Engineer: How does a binder grip a site where acidic side chains crowd a helix, next to a glycine-rich loop and a strand? The target is an ABM domain-containing protein from Actinomycetes.

Target sequence: MTGAVTARAADVVIYVDHSDILPDRLDELKEGIRRVVAVIEEREPQLIAYGFHLDEERGRMTVTAVHPDSASLELHLGVGREEFRKLGGMITLRRIEVYGSIDERVRDLLEQKVEMLGVGEVVVTPRLAGFARTTAAR

Starting design, a helical minibinder of 90 residues: SIRELLAALLRYLERQLAEAEKGASDPKAIARLVARLKRRAAAMEAKSGGDPRFVRYRRRAERVDGSAESLIEVLRELIRDVRRDLRRES

This is the structural model for those sequences.
Amino acid sequence: MTGAVTARAADVVIYVDHSDILPDRLDELKEGIRRVVAVIEEREPQLIAYGFHLDEERGRMTVTAVHPDSASLELHLGVGREEFRKLGGMITLRRIEVYGSIDERVRDLLEQKVEMLGVGEVVVTPRLAGFARTTAAR
Amino acid sequence: SIRELLAALLRYLERQLAEAEKGASDPKAIARLVARLKRRAAAMEAKSGGDPRFVRYRRRAERVDGSAESLIEVLRELIRDVRRDLRRES
Repeated sequence: MTGAVTARAADVVIYVDHSDILPDRLDELKEGIRRVVAVIEEREPQLIAYGFHLDEERGRMTVTAVHPDSASLELHLGVGREEFRKLGGMITLRRIEVYGSIDERVRDLLEQKVEMLGVGEVVVTPRLAGFARTTAAR
Repeated sequence: SIRELLAALLRYLERQLAEAEKGASDPKAIARLVARLKRRAAAMEAKSGGDPRFVRYRRRAERVDGSAESLIEVLRELIRDVRRDLRRES
């Protein structure tokens, strides 16, 4: 099969967020994470990479996503909203970092996500230069 | 904690002031920042459990009209107030 997504370097958007894990919620969070990943994998074939990373000793969670463009991030914020809300009782979202170009509508959706799940910041840093290679190994 | 909420609000306000100053001649950008400020202030008041300081911040934010001058003035006033209140929490 052809690679699921082909992206140009100028369009790629990298998303990282950071949360604190609420006390005594780690096991429930792990189960919730696995369910969210399954839903997103099924419903967002455009998403290049998506991962949850736990530092259990420090009680921190980092989510990373690689999107082919800003429209993919917008879709994810809509499709995933109910799933993000389910995690909201187990984490406090502290910061969203976006690298690349997003429009103001997407910026507003990120601000709303931070307001729903925490009290954190949204920081968008444009790309000056770079490239991306998809796994189009055909 | 209230101290964490004040610190978070201060960082937010400083970033919004920088954006407002940069985009002061763009009415659509200003309108978006005004809406953002009002929404964030309401969210912070709710998270504080109705703390009187956060009620005051929200009410002041609601008085911003659509002008860049009003937004910048209110952001500067809020930054000063939040810094003062944060010092008092120390």

Analyst: It has to make up for the water that those polar groups lose on contact. All structures and binding effects here are computed, not measured.

Engineer: The first step is R40N, in the binder's second helix. What happens?

Analyst: Predicted affinity decreases sharply. R40 forms salt bridges with target E111 and E115, lies against E115 and hydrogen-bonds to the backbone of G120. Asparagine probably lacks the reach and charge for this, and no reliable bound arrangement emerges. The starting design remains the running best.

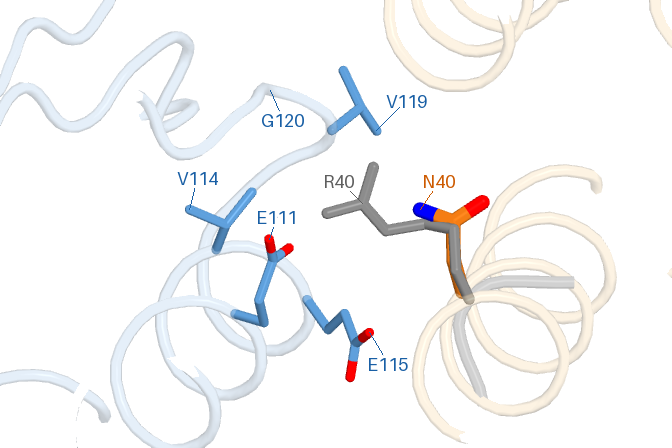
Binder mutation R40N near target E111, E115 and G120, with the old side chain gray, the new one orange and target residues blue. These views use one predicted model apiece and draw its polar contacts as dashes; the discussion ignores those that don't recur across predictions.

Engineer: What about R15Q, in the first helix?

Analyst: It scores level with the running best and is not kept. R15 pairs with target E121 but sits near the like charge of target R95. Glutamine gives up both and hydrogen-bonds to the target backbone at V122, so the gains and losses may cancel.

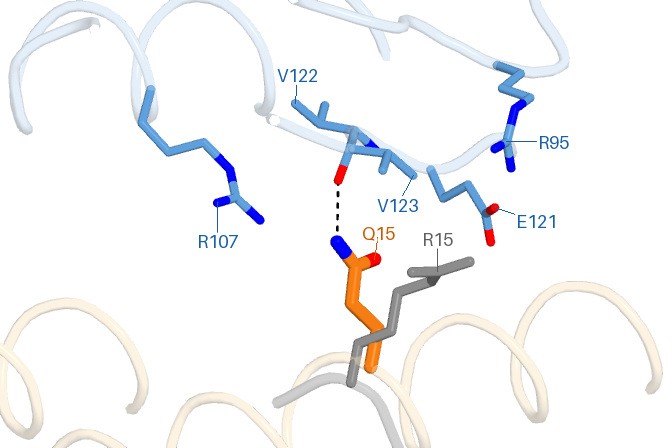
R15Q beside target R95, E121 and V122.

Engineer: And glutamine in the second helix, R40Q?

Analyst: That is a far poorer predicted binder, with no dependable placement on the target. Glutamine is longer than asparagine and can donate hydrogen bonds, but a neutral amide cannot replace the salt bridges to target E111 and E115.

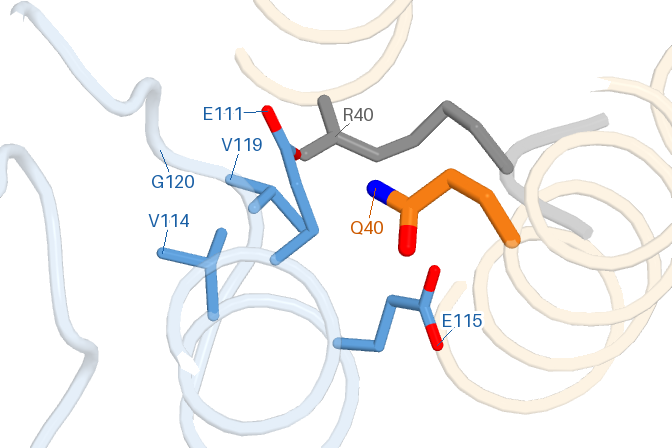
R40Q with target E111, E115 and G120.

Engineer: Suppose L5I, R11G and E19N in the first helix come together with R40L.

Analyst: The modelled interface deteriorates severely, and the binder's position becomes uncertain. Beforehand, L5 rests on target V119, R11 pairs with target E121, and E19 with target R107. Losing R40 could be enough, given the earlier steps, but this combination cannot separate the causes.

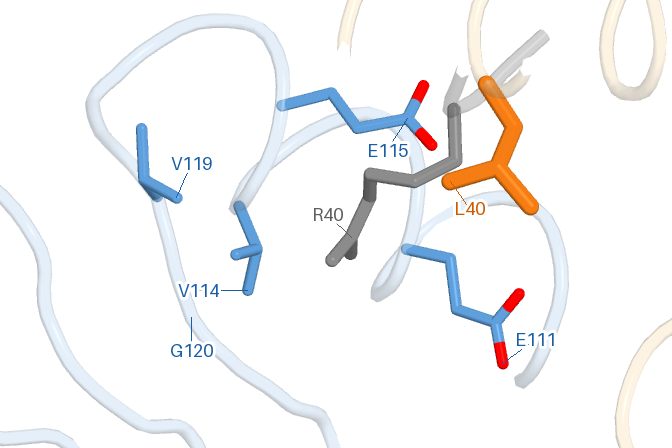
R40L, one of the combined mutations, near target E111, E115 and G120.

Engineer: How does R36K fare, in the second helix?

Analyst: It scores far below the running best. R36 bridges to target E104 and D108 and lies along target R107 and E111, despite R107's like charge. Lysine keeps the positive charge yet yields no convincing complex, which suggests that arginine's length or flat guanidinium group matters.

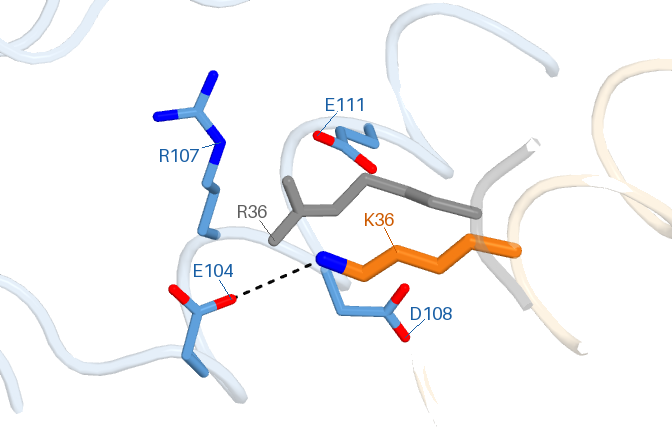
R36K among target E104, R107, D108 and E111.

Engineer: Further along that helix, what does A46N do?

Analyst: The predicted effect is neutral. Neither side chain keeps in contact with the target, and alanine stays.

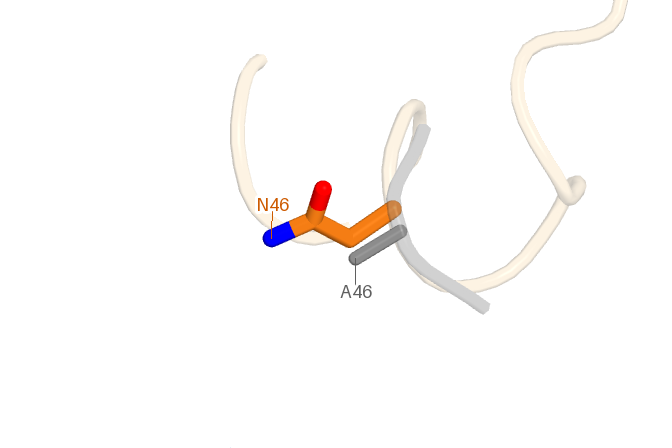
A46N, with no target residue close enough to draw.

Engineer: What follows from R11D, in the first helix?

Analyst: Predicted affinity decreases. The salt bridge with target E121 gives way to a pair of neighbouring negative charges, so attraction probably turns into repulsion. The starting design is still the running best.

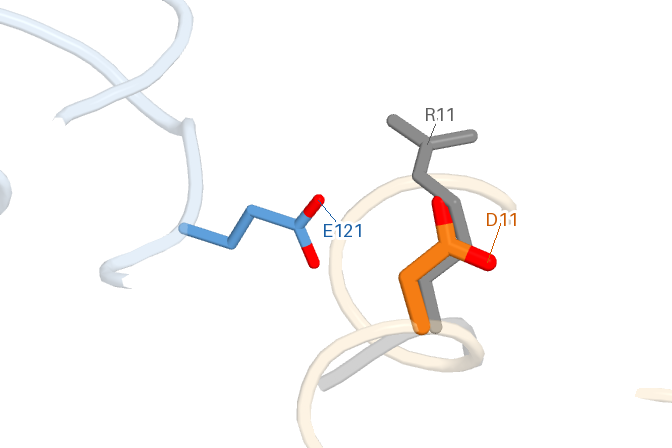
R11D next to target E121.

Engineer: And next door, Y12W?

Analyst: The modelled interface improves greatly, and this becomes the running best. Tyrosine only grazes target E111, whereas tryptophan hydrogen-bonds to it and rests against target E121. The indole seems to put its NH within reach of one glutamate while offering a broad surface to the other. Elsewhere, binder R15 gains packing against target E121, and binder K47 loses its packing against target G118.

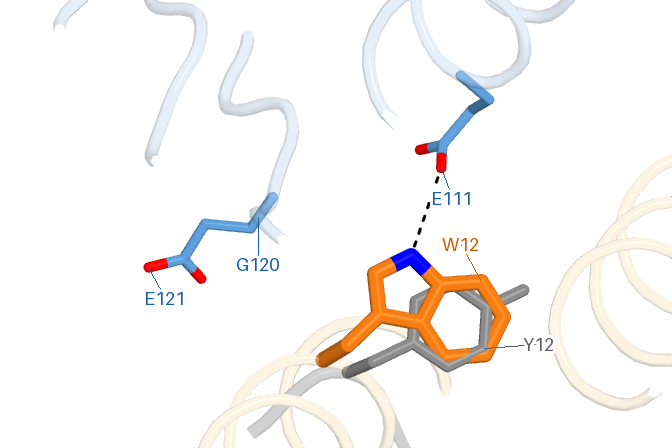
Y12W with target E111, G120 and E121.

Engineer: With W12 in place, what does R32N do in the second helix?

Analyst: Predicted affinity is essentially unchanged, so R32 stays. Asparagine loses the salt bridge to target E104 but still leans on that residue, while binder K47 gains contact with target E115. This particular salt bridge appears dispensable.

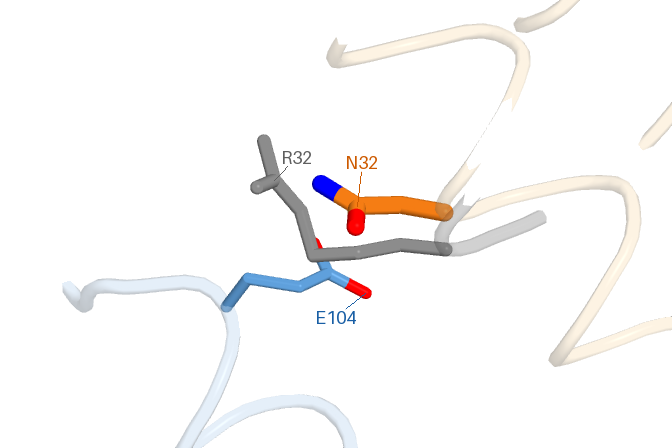
R32N beside target E104.

Engineer: What about an aromatic ring in that helix, R40Y?

Analyst: The predicted effect is strongly negative, and no credible docking remains. Tyrosine offers bulk and a hydroxyl, but like the other replacements here it brings no positive charge to target E111 and E115.

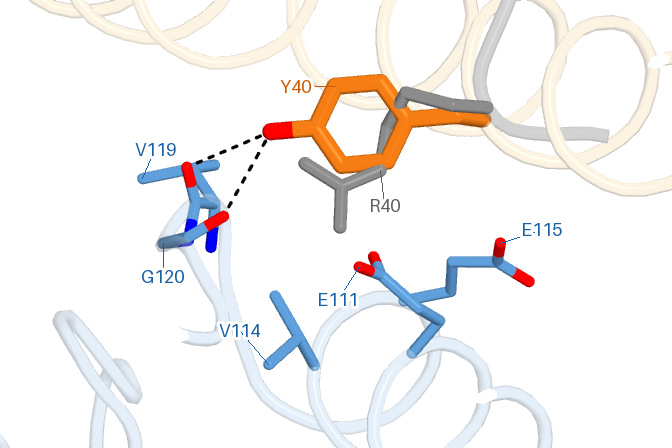
R40Y near target E111, E115 and G120.

Engineer: And a turn earlier, R36S?

Analyst: It scores far below the running best, without a well-defined binding mode. Serine is presumably too short to pair with target E104 or cover target R107 and E111 as R36 does. Taken with the lysine result, this points to arginine's shape as well as its charge.

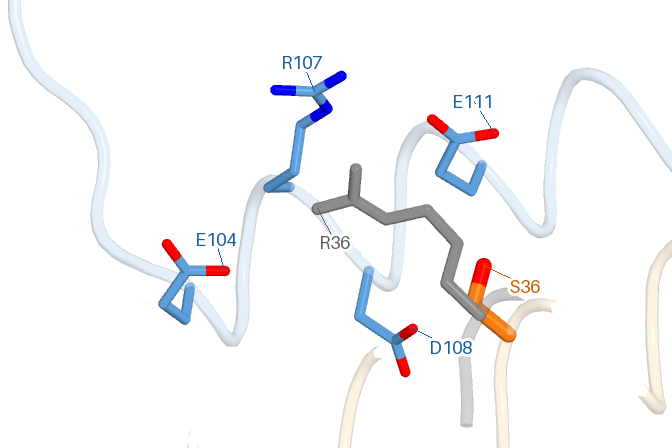
R36S with target E104, R107 and E111.

Engineer: Does R60M, in the third helix, change anything?

Analyst: It scores about the same and is not carried forward. Neither residue has a lasting contact with the target. Binder W12 loses its packing against target E121, at no evident cost.

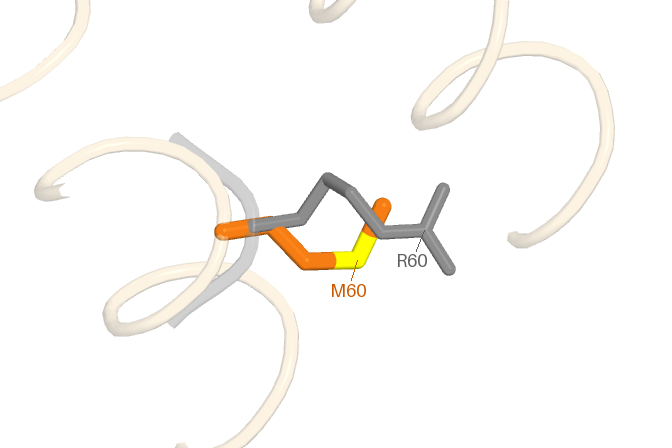
R60M, with no target residue near enough to show.

Engineer: Back in the first helix, how does R15I do?

Analyst: Predicted affinity increases, giving a new running best. Isoleucine preserves the packing against target E121 and V123, while shedding both the salt bridge to E121 and the like charge near target R95. A plausible reading is that a compact hydrophobic side chain covers this strand without the repulsion.

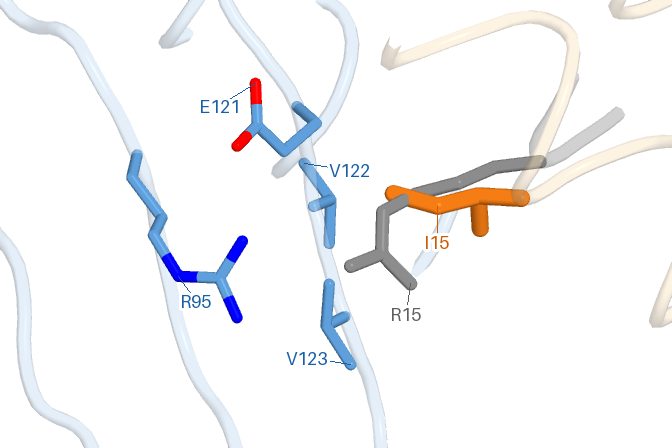
R15I beside target R95, E121 and V123.

Engineer: The next step combines L5I, R11P and I15Q in the first helix with K47R in the second. What is the result?

Analyst: It is a better predicted binder, and all four mutations are carried forward. Q15 exchanges packing against target E121 and V123 for a hydrogen bond to the V122 backbone. R47 keeps lysine's hydrogen bond to the backbone of target G118 and settles against that residue, giving up the contacts with target E115. I5 now only brushes target V119, and P11 loses the salt bridge and hardly meets target E121.

The new backbone contact may help, but R15Q alone is neutral in the starting design, and proline usually strains a helix. The contacts do not fully explain the gain, and no single mutation can take the credit.

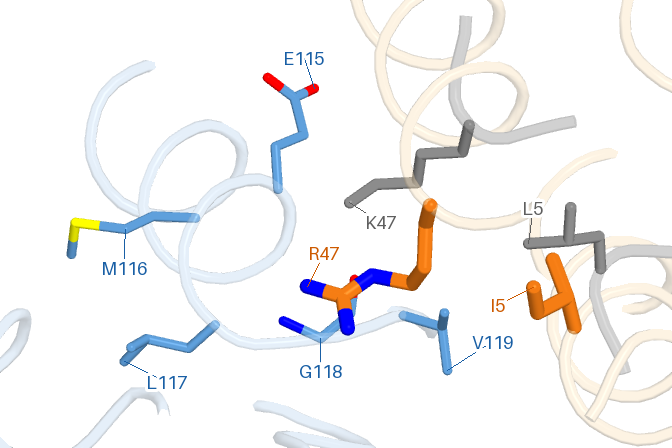
K47R and L5I with target E115, G118 and V119.

Engineer: What about W12H and Q15I in the first helix, together with R32H and A43Y in the second?

Analyst: The modelled interface deteriorates drastically, leaving no trustworthy bound structure. Histidine may not span target E111 and E121 as W12 does, and tyrosine may crowd the spot where A43 meets target E115. Q15's hydrogen bond to target V122 and R32's salt bridge to target E104 are also removed. Isoleucine at binder position 15 is favorable earlier, so it is a less likely cause, but nothing here is isolated.

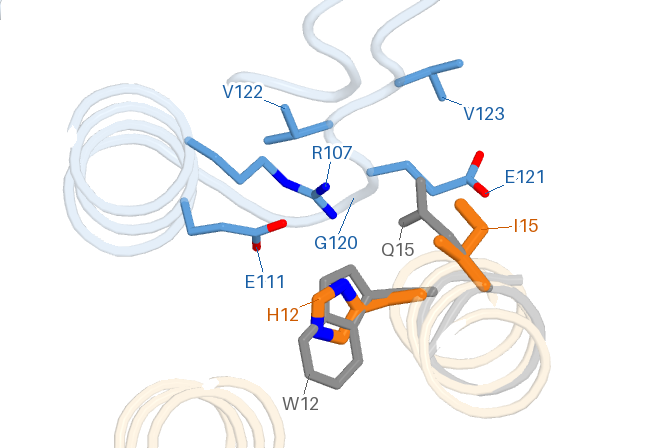
W12H and Q15I, laid onto the earlier design's pose, near target E111, E121, V122 and V123.

Engineer: How does the charge reversal E21R fare, in the first helix?

Analyst: The predicted effect is negligible, and E21 stays. Neither side chain engages the target consistently, so extra positive charge away from the interface seems to add nothing.

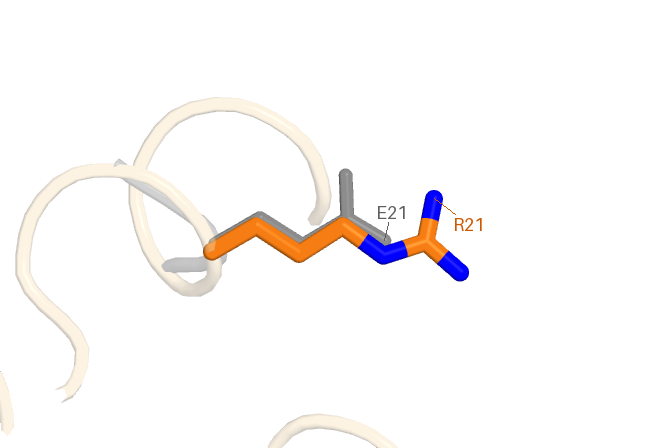
E21R, with no target residue within drawing range.

Engineer: And E19P, in the same helix?

Analyst: It scores below the running best and is dropped. The salt bridge to target R107 disappears, and proline may also disturb the helix. Binder R36 and R39 each gain a salt bridge to target D108, apparently without making up the loss.

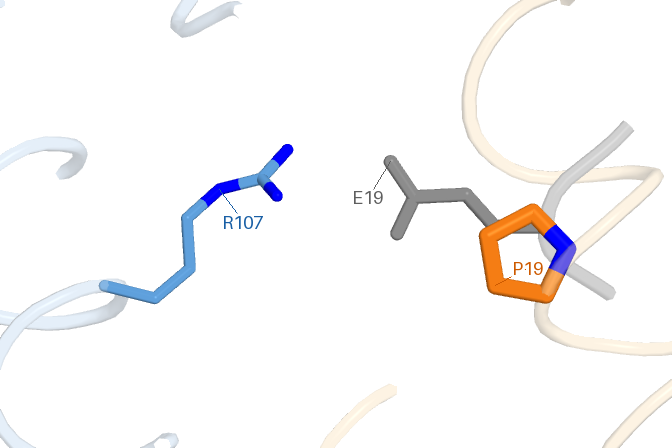
E19P beside target R107.

Engineer: Which design comes out best overall?

Analyst: The one carrying L5I, R11P, Y12W, R15Q and K47R. It is a far better predicted binder than the start, and its interface is modelled with confidence.

Final sequence: SIREILAALLPWLEQQLAEAEKGASDPKAIARLVARLKRRAAAMEARSGGDPRFVRYRRRAERVDGSAESLIEVLRELIRDVRRDLRRES

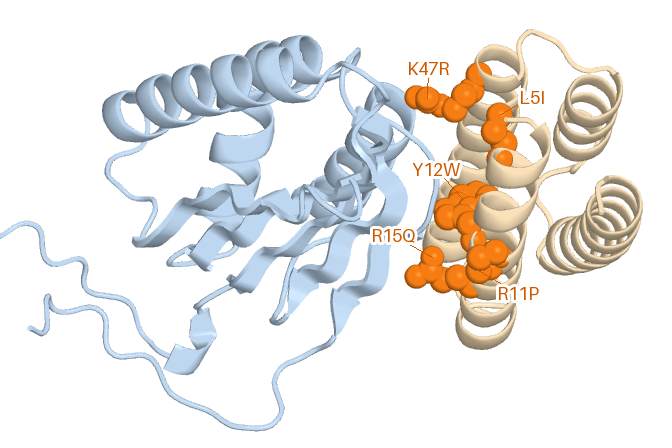
The whole final complex, with the target pale blue, the binder pale orange and the side chains that differ from the start as orange spheres.

Engineer: So what does this target want from a binder?

Analyst: The predictions favor arginines facing the acidic helix. Binder R40 ties target E111 and E115 to the loop backbone at G120. Binder R36 lies across target R107 and E111, and its salt bridges come and go between designs, so its packing may be the steadier contribution. They also favor tryptophan at binder position 12, hydrogen-bonded to target E111, and an acidic residue at 19 opposite target R107. Position 15 does well uncharged, with isoleucine covering the strand or, alongside other mutations, glutamine bonding to its backbone.

Around that core, binder A8 and M44 cover target V119, binder R39 and A43 meet target E115, binder R47 holds the backbone of target G118, and binder E4 pairs with target R94, though none of these is tested alone.

The predictions argue against replacing R40 or R36, even with lysine at 36, against an acid at binder position 11 beside target E121, and against proline at 19. Mutations at positions that make no contact with the target bring little predicted change.